# Substitutions in a minibinder against a Parcubacteria acylphosphatase

Target sequence: MKMLSLKIHGNVHGVFYRHAVWEKAKELNLRGYVKNMPDKTVEVKAVGEPEILEDLLEYCRKNPGLSQVEDIEAIWDERDPQSFAKEFDDFKVLHQ

Starting binder sequence: DESAEALSRMSSRQREALIALVRKVQRKVGYDEDDDESMRRFVRLLRAAAERAPAGLSPEQRRYIIEHIADRLERELEALQ

The target is an acylphosphatase from the Parcubacteria group, and the binder is a helical protein of 81 residues. On the target, the site spans a loop carrying Gly14 and Phe16, the adjoining helix with Arg18, His19, Trp22 and Glu23, a patch around Tyr59 and Leu66, and the tail near His95.

All complexes here are computed models, so every outcome is a prediction and none is a measurement. Each trial makes substitutions in the parent, the best binder so far, and is compared with it.

## Helix 1 and the edge of the site

Trial 1 changes serine 8 to glutamine and histidine 68 to glycine, two positions with no stable hold on the target. Predicted binding is essentially unchanged, and the parent stays. Neither new residue makes a lasting contact, and binder Asp1 slips off target Tyr59 at no evident cost.

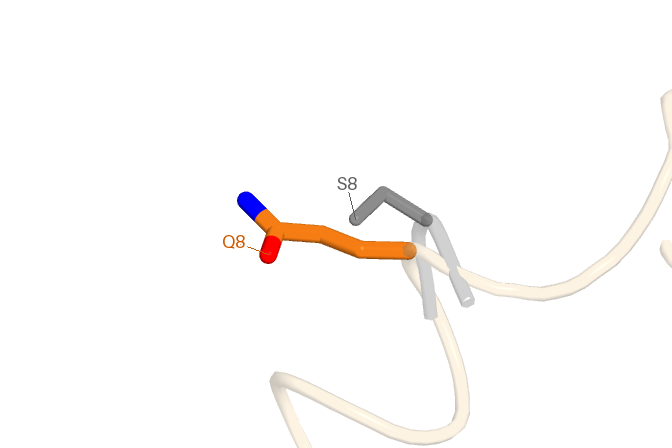
Serine 8 to glutamine, with no target residue near enough to draw; close-ups show the old side chain in gray, the new one in orange and target residues in blue. Dashes in these pictures mark polar contacts in a single prediction; the text follows the consensus of the predictions, so the two can differ.

Trial 2 takes alanine 4, also without a lasting target contact, to leucine. The variant is a better predicted binder and becomes the parent. Leu4 rests against target Tyr59 and Lys62, probably because its longer nonpolar side chain reaches a ring and a lysine stem that alanine cannot.

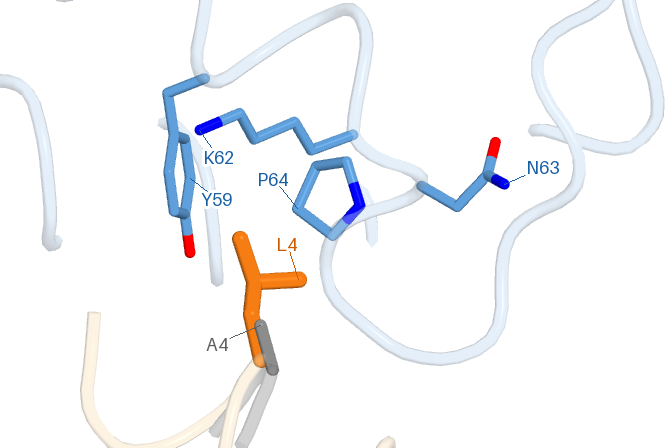
Alanine 4 to leucine, with target Tyr59, Lys62, Asn63 and Pro64.

## The faces toward target Phe16, Glu23 and Leu66

Trial 3 pairs serine 8 to glutamine with leucine 73 to arginine. The serine has no regular partner, while the leucine lies against target Phe16 and His19. The prediction is about level, so the parent is kept. Arg73 retains only Phe16, perhaps through the nonpolar stem of its side chain. Binder Arg72 loses its packing against target His19 and Ala20, and binder Glu76 sits near the like-charged target Glu23.

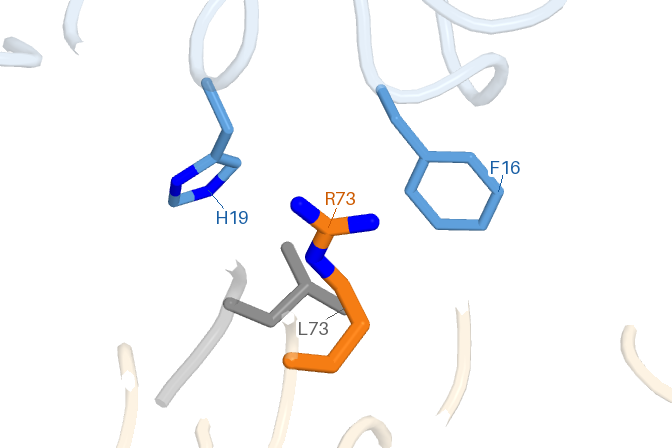
Leucine 73 to arginine, with target Phe16 and His19.

Trial 4 changes glutamine 26 to phenylalanine and arginine 72 to methionine. The glutamine hydrogen-bonds to the backbone of target Gly14; the arginine lies along target His19, Ala20 and Glu23, forming a salt bridge with the last. The modelled interface deteriorates sharply, and the variant cannot be placed reliably. Neither new side chain can reproduce the old polar bond, so either substitution could be responsible.

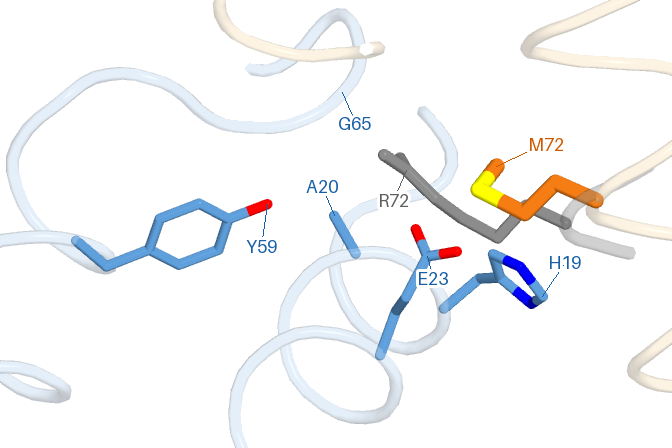
Arginine 72 to methionine, with target His19, Ala20, Glu23, Tyr59 and Gly65.

Trial 5 combines leucine 7 to methionine with leucine 73 to arginine, altering contacts with target Leu66 and with target Phe16 and His19, respectively. The prediction hardly moves, and neither is adopted. Met7 only grazes Leu66, and Arg73 again keeps just Phe16. Binder Met39 also reaches Phe16, which may offset some lost packing.

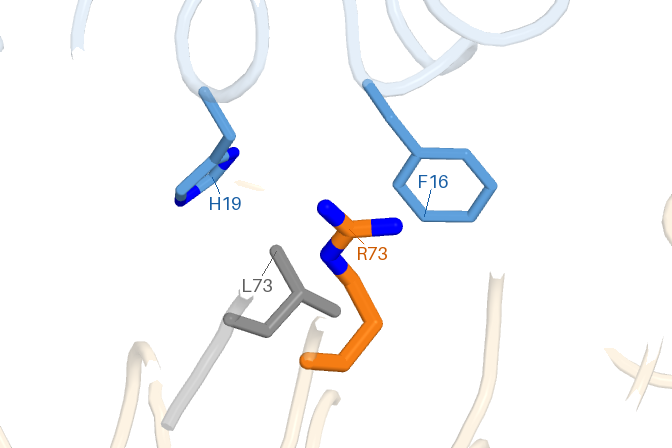
Leucine 73 to arginine, shown against target Phe16 and His19.

In trial 6, leucine 7 to glutamate accompanies phenylalanine 42 to tryptophan. The old residues touch target Leu66 and Phe16, respectively. The variant is a much poorer predicted binder, with no trustworthy binding arrangement. A charge beside Leu66 could be costly, as could a larger ring crowding Phe16; the trial does not separate them.

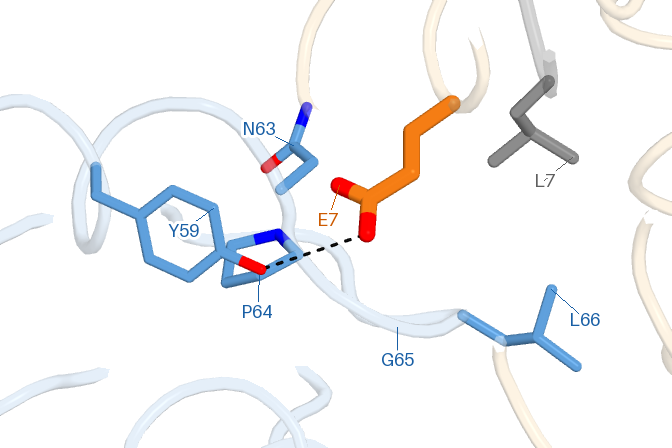
Leucine 7 to glutamate, with target Tyr59, Asn63, Pro64, Gly65 and Leu66.

Trial 7 makes one substitution, arginine 75 to histidine. In the parent, this arginine leans on target Trp22 and forms a salt bridge with target Glu23. The change is predicted to impair binding, and the binder's position becomes uncertain. Histidine is shorter and mostly neutral, so it probably cannot maintain the charge pairing.

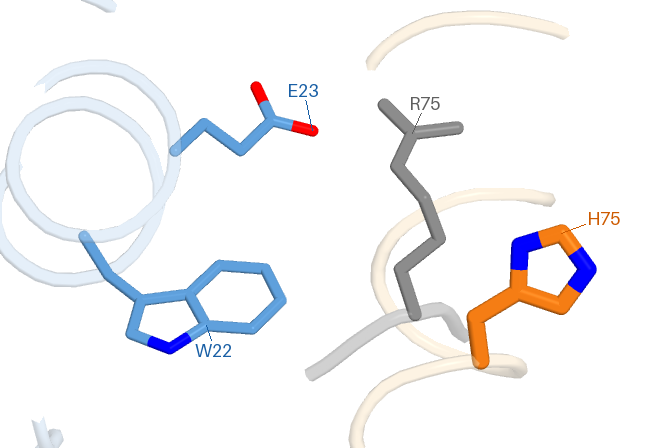
Arginine 75 to histidine, with target Trp22 and Glu23.

Trial 8 changes glutamate 16 to serine, at a position without lasting target contacts, and leucine 73 to arginine, beside target Phe16 and His19. The variant comes out about even in the prediction, leaving the parent in place. Ser16 finds no partner, Arg73 behaves as before, and binder Leu80 now meets target Trp22. Arginine thus seems tolerated at 73, without evident benefit.

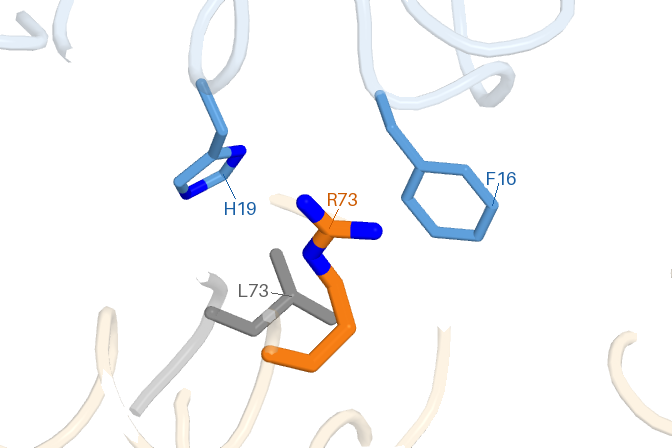
Leucine 73 to arginine, alongside target Phe16 and His19.

Trial 9 takes tyrosine 64 to arginine and leucine 73 to alanine. The tyrosine covers target Leu66, and the leucine touches target Phe16 and His19. This pair comes out behind in the prediction, without a dependable model of the complex. Both substitutions plausibly remove nonpolar cover, one by introducing charge and the other by shortening the side chain.

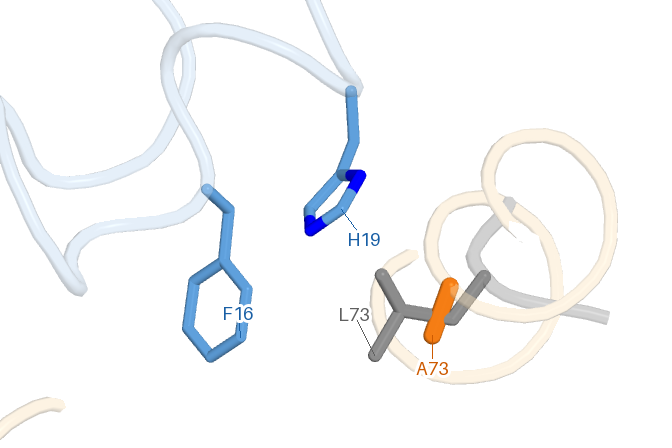
Leucine 73 to alanine, with the variant laid onto the parent's pose and target Phe16 and His19 drawn.

## The binder's loop and helices 3 and 4

Trial 10 changes glutamate 33 to tyrosine and phenylalanine 42 to valine. The glutamate hydrogen-bonds to target Asn36 and the Gly14 backbone, and holds target Arg18 through a salt bridge, a backbone hydrogen bond and packing. The phenylalanine sits against target Phe16. The modelled interface deteriorates badly, and no arrangement is convincing. Tyrosine lacks the charge for that network and valine offers less surface to Phe16, so both may contribute.

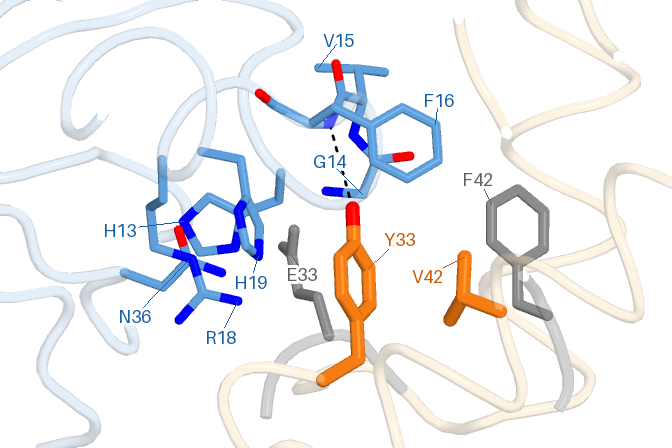
Glutamate 33 to tyrosine and phenylalanine 42 to valine, with target His13, Gly14, Val15, Phe16, Arg18, His19 and Asn36.

Trial 11 combines tyrosine 64 to leucine with glutamate 76 to lysine. The tyrosine touches target Leu66; the glutamate hydrogen-bonds to target His19 and rests against it, Trp22 and Val93. Together they are predicted to impair binding severely, and the model cannot settle on a placement. Losing the aromatic ring or fitting a long, positive side chain at 76 could each explain this.

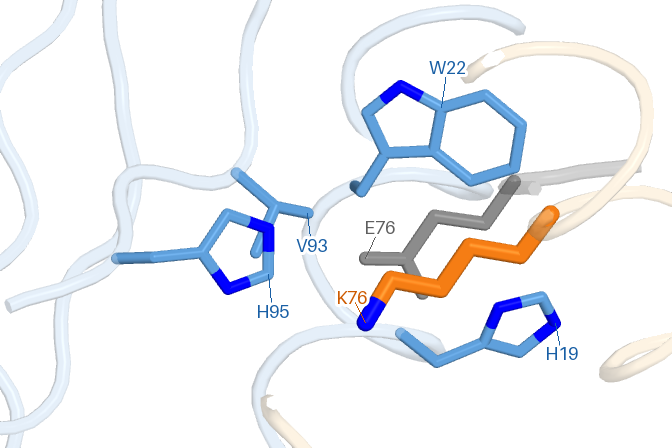
Glutamate 76 to lysine, with target His19, Trp22, Val93 and His95.

Trial 12 makes serine 8 to glutamine and alanine 50 to valine, neither in regular contact with the target. The modelled interface improves, and both pass into the new parent. The new residues also stay clear of the target, but binder Leu4 extends its contacts to target Pro64. Gln8 brought no gain in earlier pairings, which hints at an indirect effect of Val50, though valine is not tested alone.

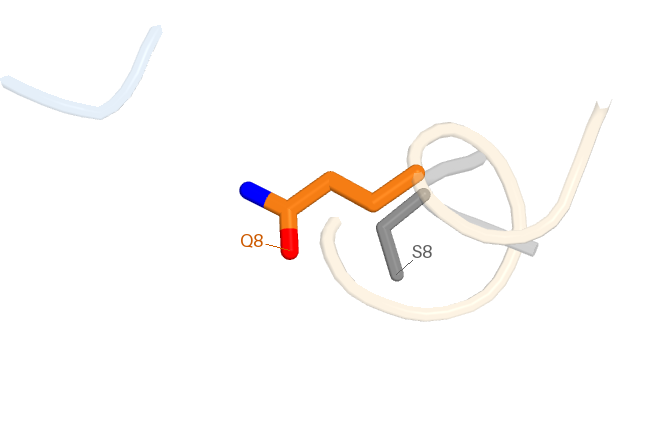
Serine 8 to glutamine, with no target residue close enough to draw.

Trial 13 changes valine 43 to isoleucine and glutamate 76 to serine. The valine has no persistent target contact, whereas the glutamate touches target His19, Trp22 and Val93 and hydrogen-bonds to the histidine. The variant comes out far ahead in the prediction and becomes the parent. Ile43 remains off the interface, and Ser76 touches only Trp22, so added contacts do not explain the gain. Removing a negative charge near target Glu23 may help, or isoleucine may fill out the binder's own packing; their effects are not separated.

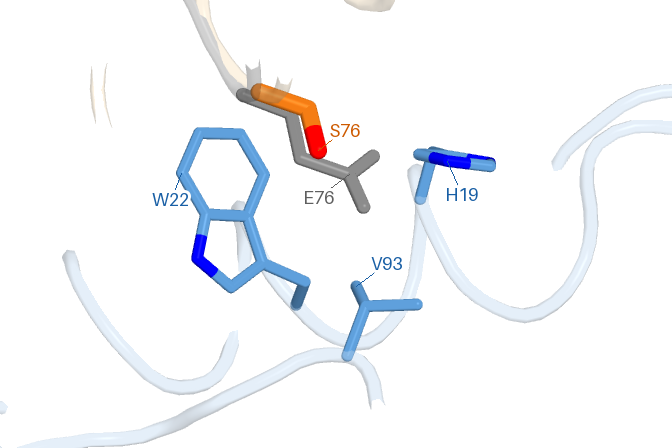
Glutamate 76 to serine, with target His19, Trp22 and Val93.

## Contacts near target Tyr59, Leu66 and His95

Trial 14 takes leucine 4 to glutamate and aspartate 34 to glutamate. The leucine rests on target Tyr59, Lys62 and Pro64. The aspartate forms a salt bridge with target Arg18 and meets target His95 through packing and a backbone hydrogen bond. The result is a poorer predicted binder, and the parent stays. Glu4 keeps the same neighbors and adds a hydrogen bond to Tyr59, which binder Asp1 leaves. Glu34 keeps the salt bridge and backbone bond, stops packing against His95, and gains hydrogen bonds to target Asn36 and the Gln96 backbone. The extra bonds may not repay the lost packing or the cost of shielding a charge from water.

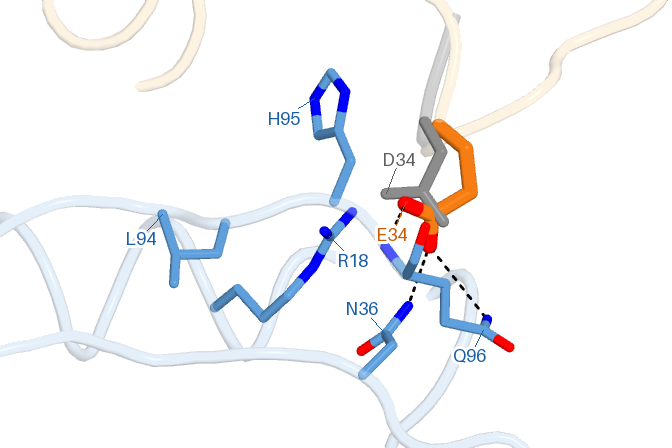
Aspartate 34 to glutamate, with target Arg18, Asn36, Leu94, His95 and Gln96.

Trial 15 tests tyrosine 64 to arginine alone, replacing the ring that covers target Leu66. It falls far behind in the prediction. Arg64 makes no lasting contact, and binder Arg15 instead touches Leu66 and hydrogen-bonds to the backbone of target Gly65 and Ser67. Binder Asp1 and Leu4 both leave target Tyr59, and Leu4 also loses target Lys62. The ring therefore probably helps seat this whole end of the binder.

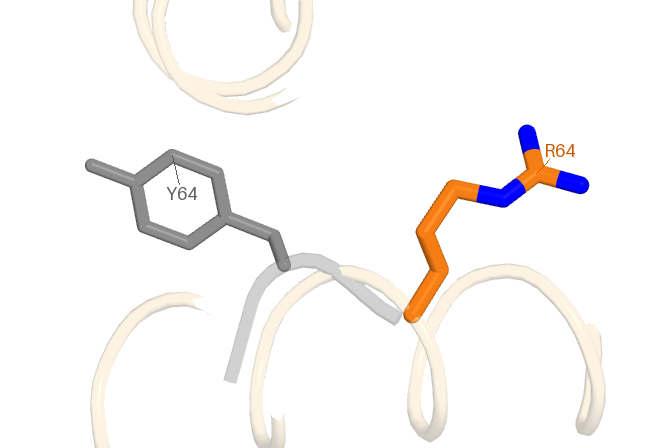
Tyrosine 64 to arginine, with the old binder laid onto the new pose and no target residue near enough to draw.

Trial 16 changes aspartate 1 to glutamine and aspartate 34 to tryptophan. The first lies against target Tyr59, near the like-charged target Glu27; the second engages target Arg18 and His95. The variant is a far poorer predicted binder, and its placement is unreliable. Trading a salt bridge for a bulky ring at 34 is a plausible cause, but Gln1 cannot be excluded.

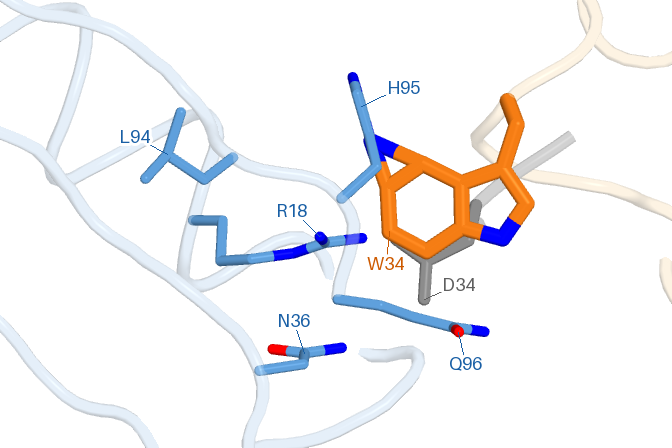
Aspartate 34 to tryptophan, with target Arg18, Asn36, Leu94, His95 and Gln96.

## The interface as a whole

The best design comes from trial 13 and carries Leu4, Gln8, Ile43, Val50 and Ser76. It is a far better predicted binder than the starting design, and its interface is modelled with confidence.

Best binder sequence: DESLEALQRMSSRQREALIALVRKVQRKVGYDEDDDESMRRFIRLLRAAVERAPAGLSPEQRRYIIEHIADRLERSLEALQ

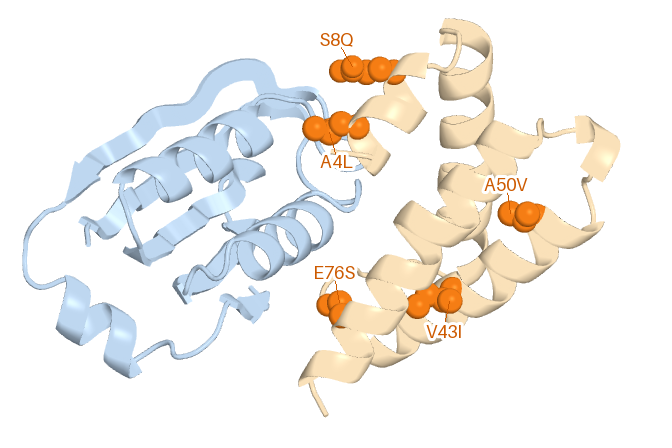
The whole final complex, with the target in pale blue, the binder in pale orange and side chains that differ from the start as orange spheres.

The predictions favor nonpolar cover over two target patches. Binder Val22, Tyr31, Phe42, Ile69 and Leu73 surround target Phe16, while binder Leu7, Leu18, Ile19, Val22 and Tyr64 cover target Leu66. Single substitutions support tyrosine at 64 and leucine at 4, the latter beside target Tyr59, Lys62 and Pro64.

Around these patches, the models favor matched polar groups: binder Glu33 and Asp34 facing target Arg18, binder Gln26 bonding to the target Gly14 backbone, and binder Arg72 and Arg75 facing target Glu23. Of these, only Arg75 is tested alone. A small, neutral residue at binder position 76 and slightly larger nonpolar ones at 43 and 50 accompany the predicted gains.

The predictions argue against arginine at binder position 64 and histidine at 75. On the weaker evidence of paired substitutions, they also discourage negative charge at 4 or 7, aromatic rings at 26, 33 or 34, resizing Phe42, methionine at 72, alanine at 73 and lysine at 76.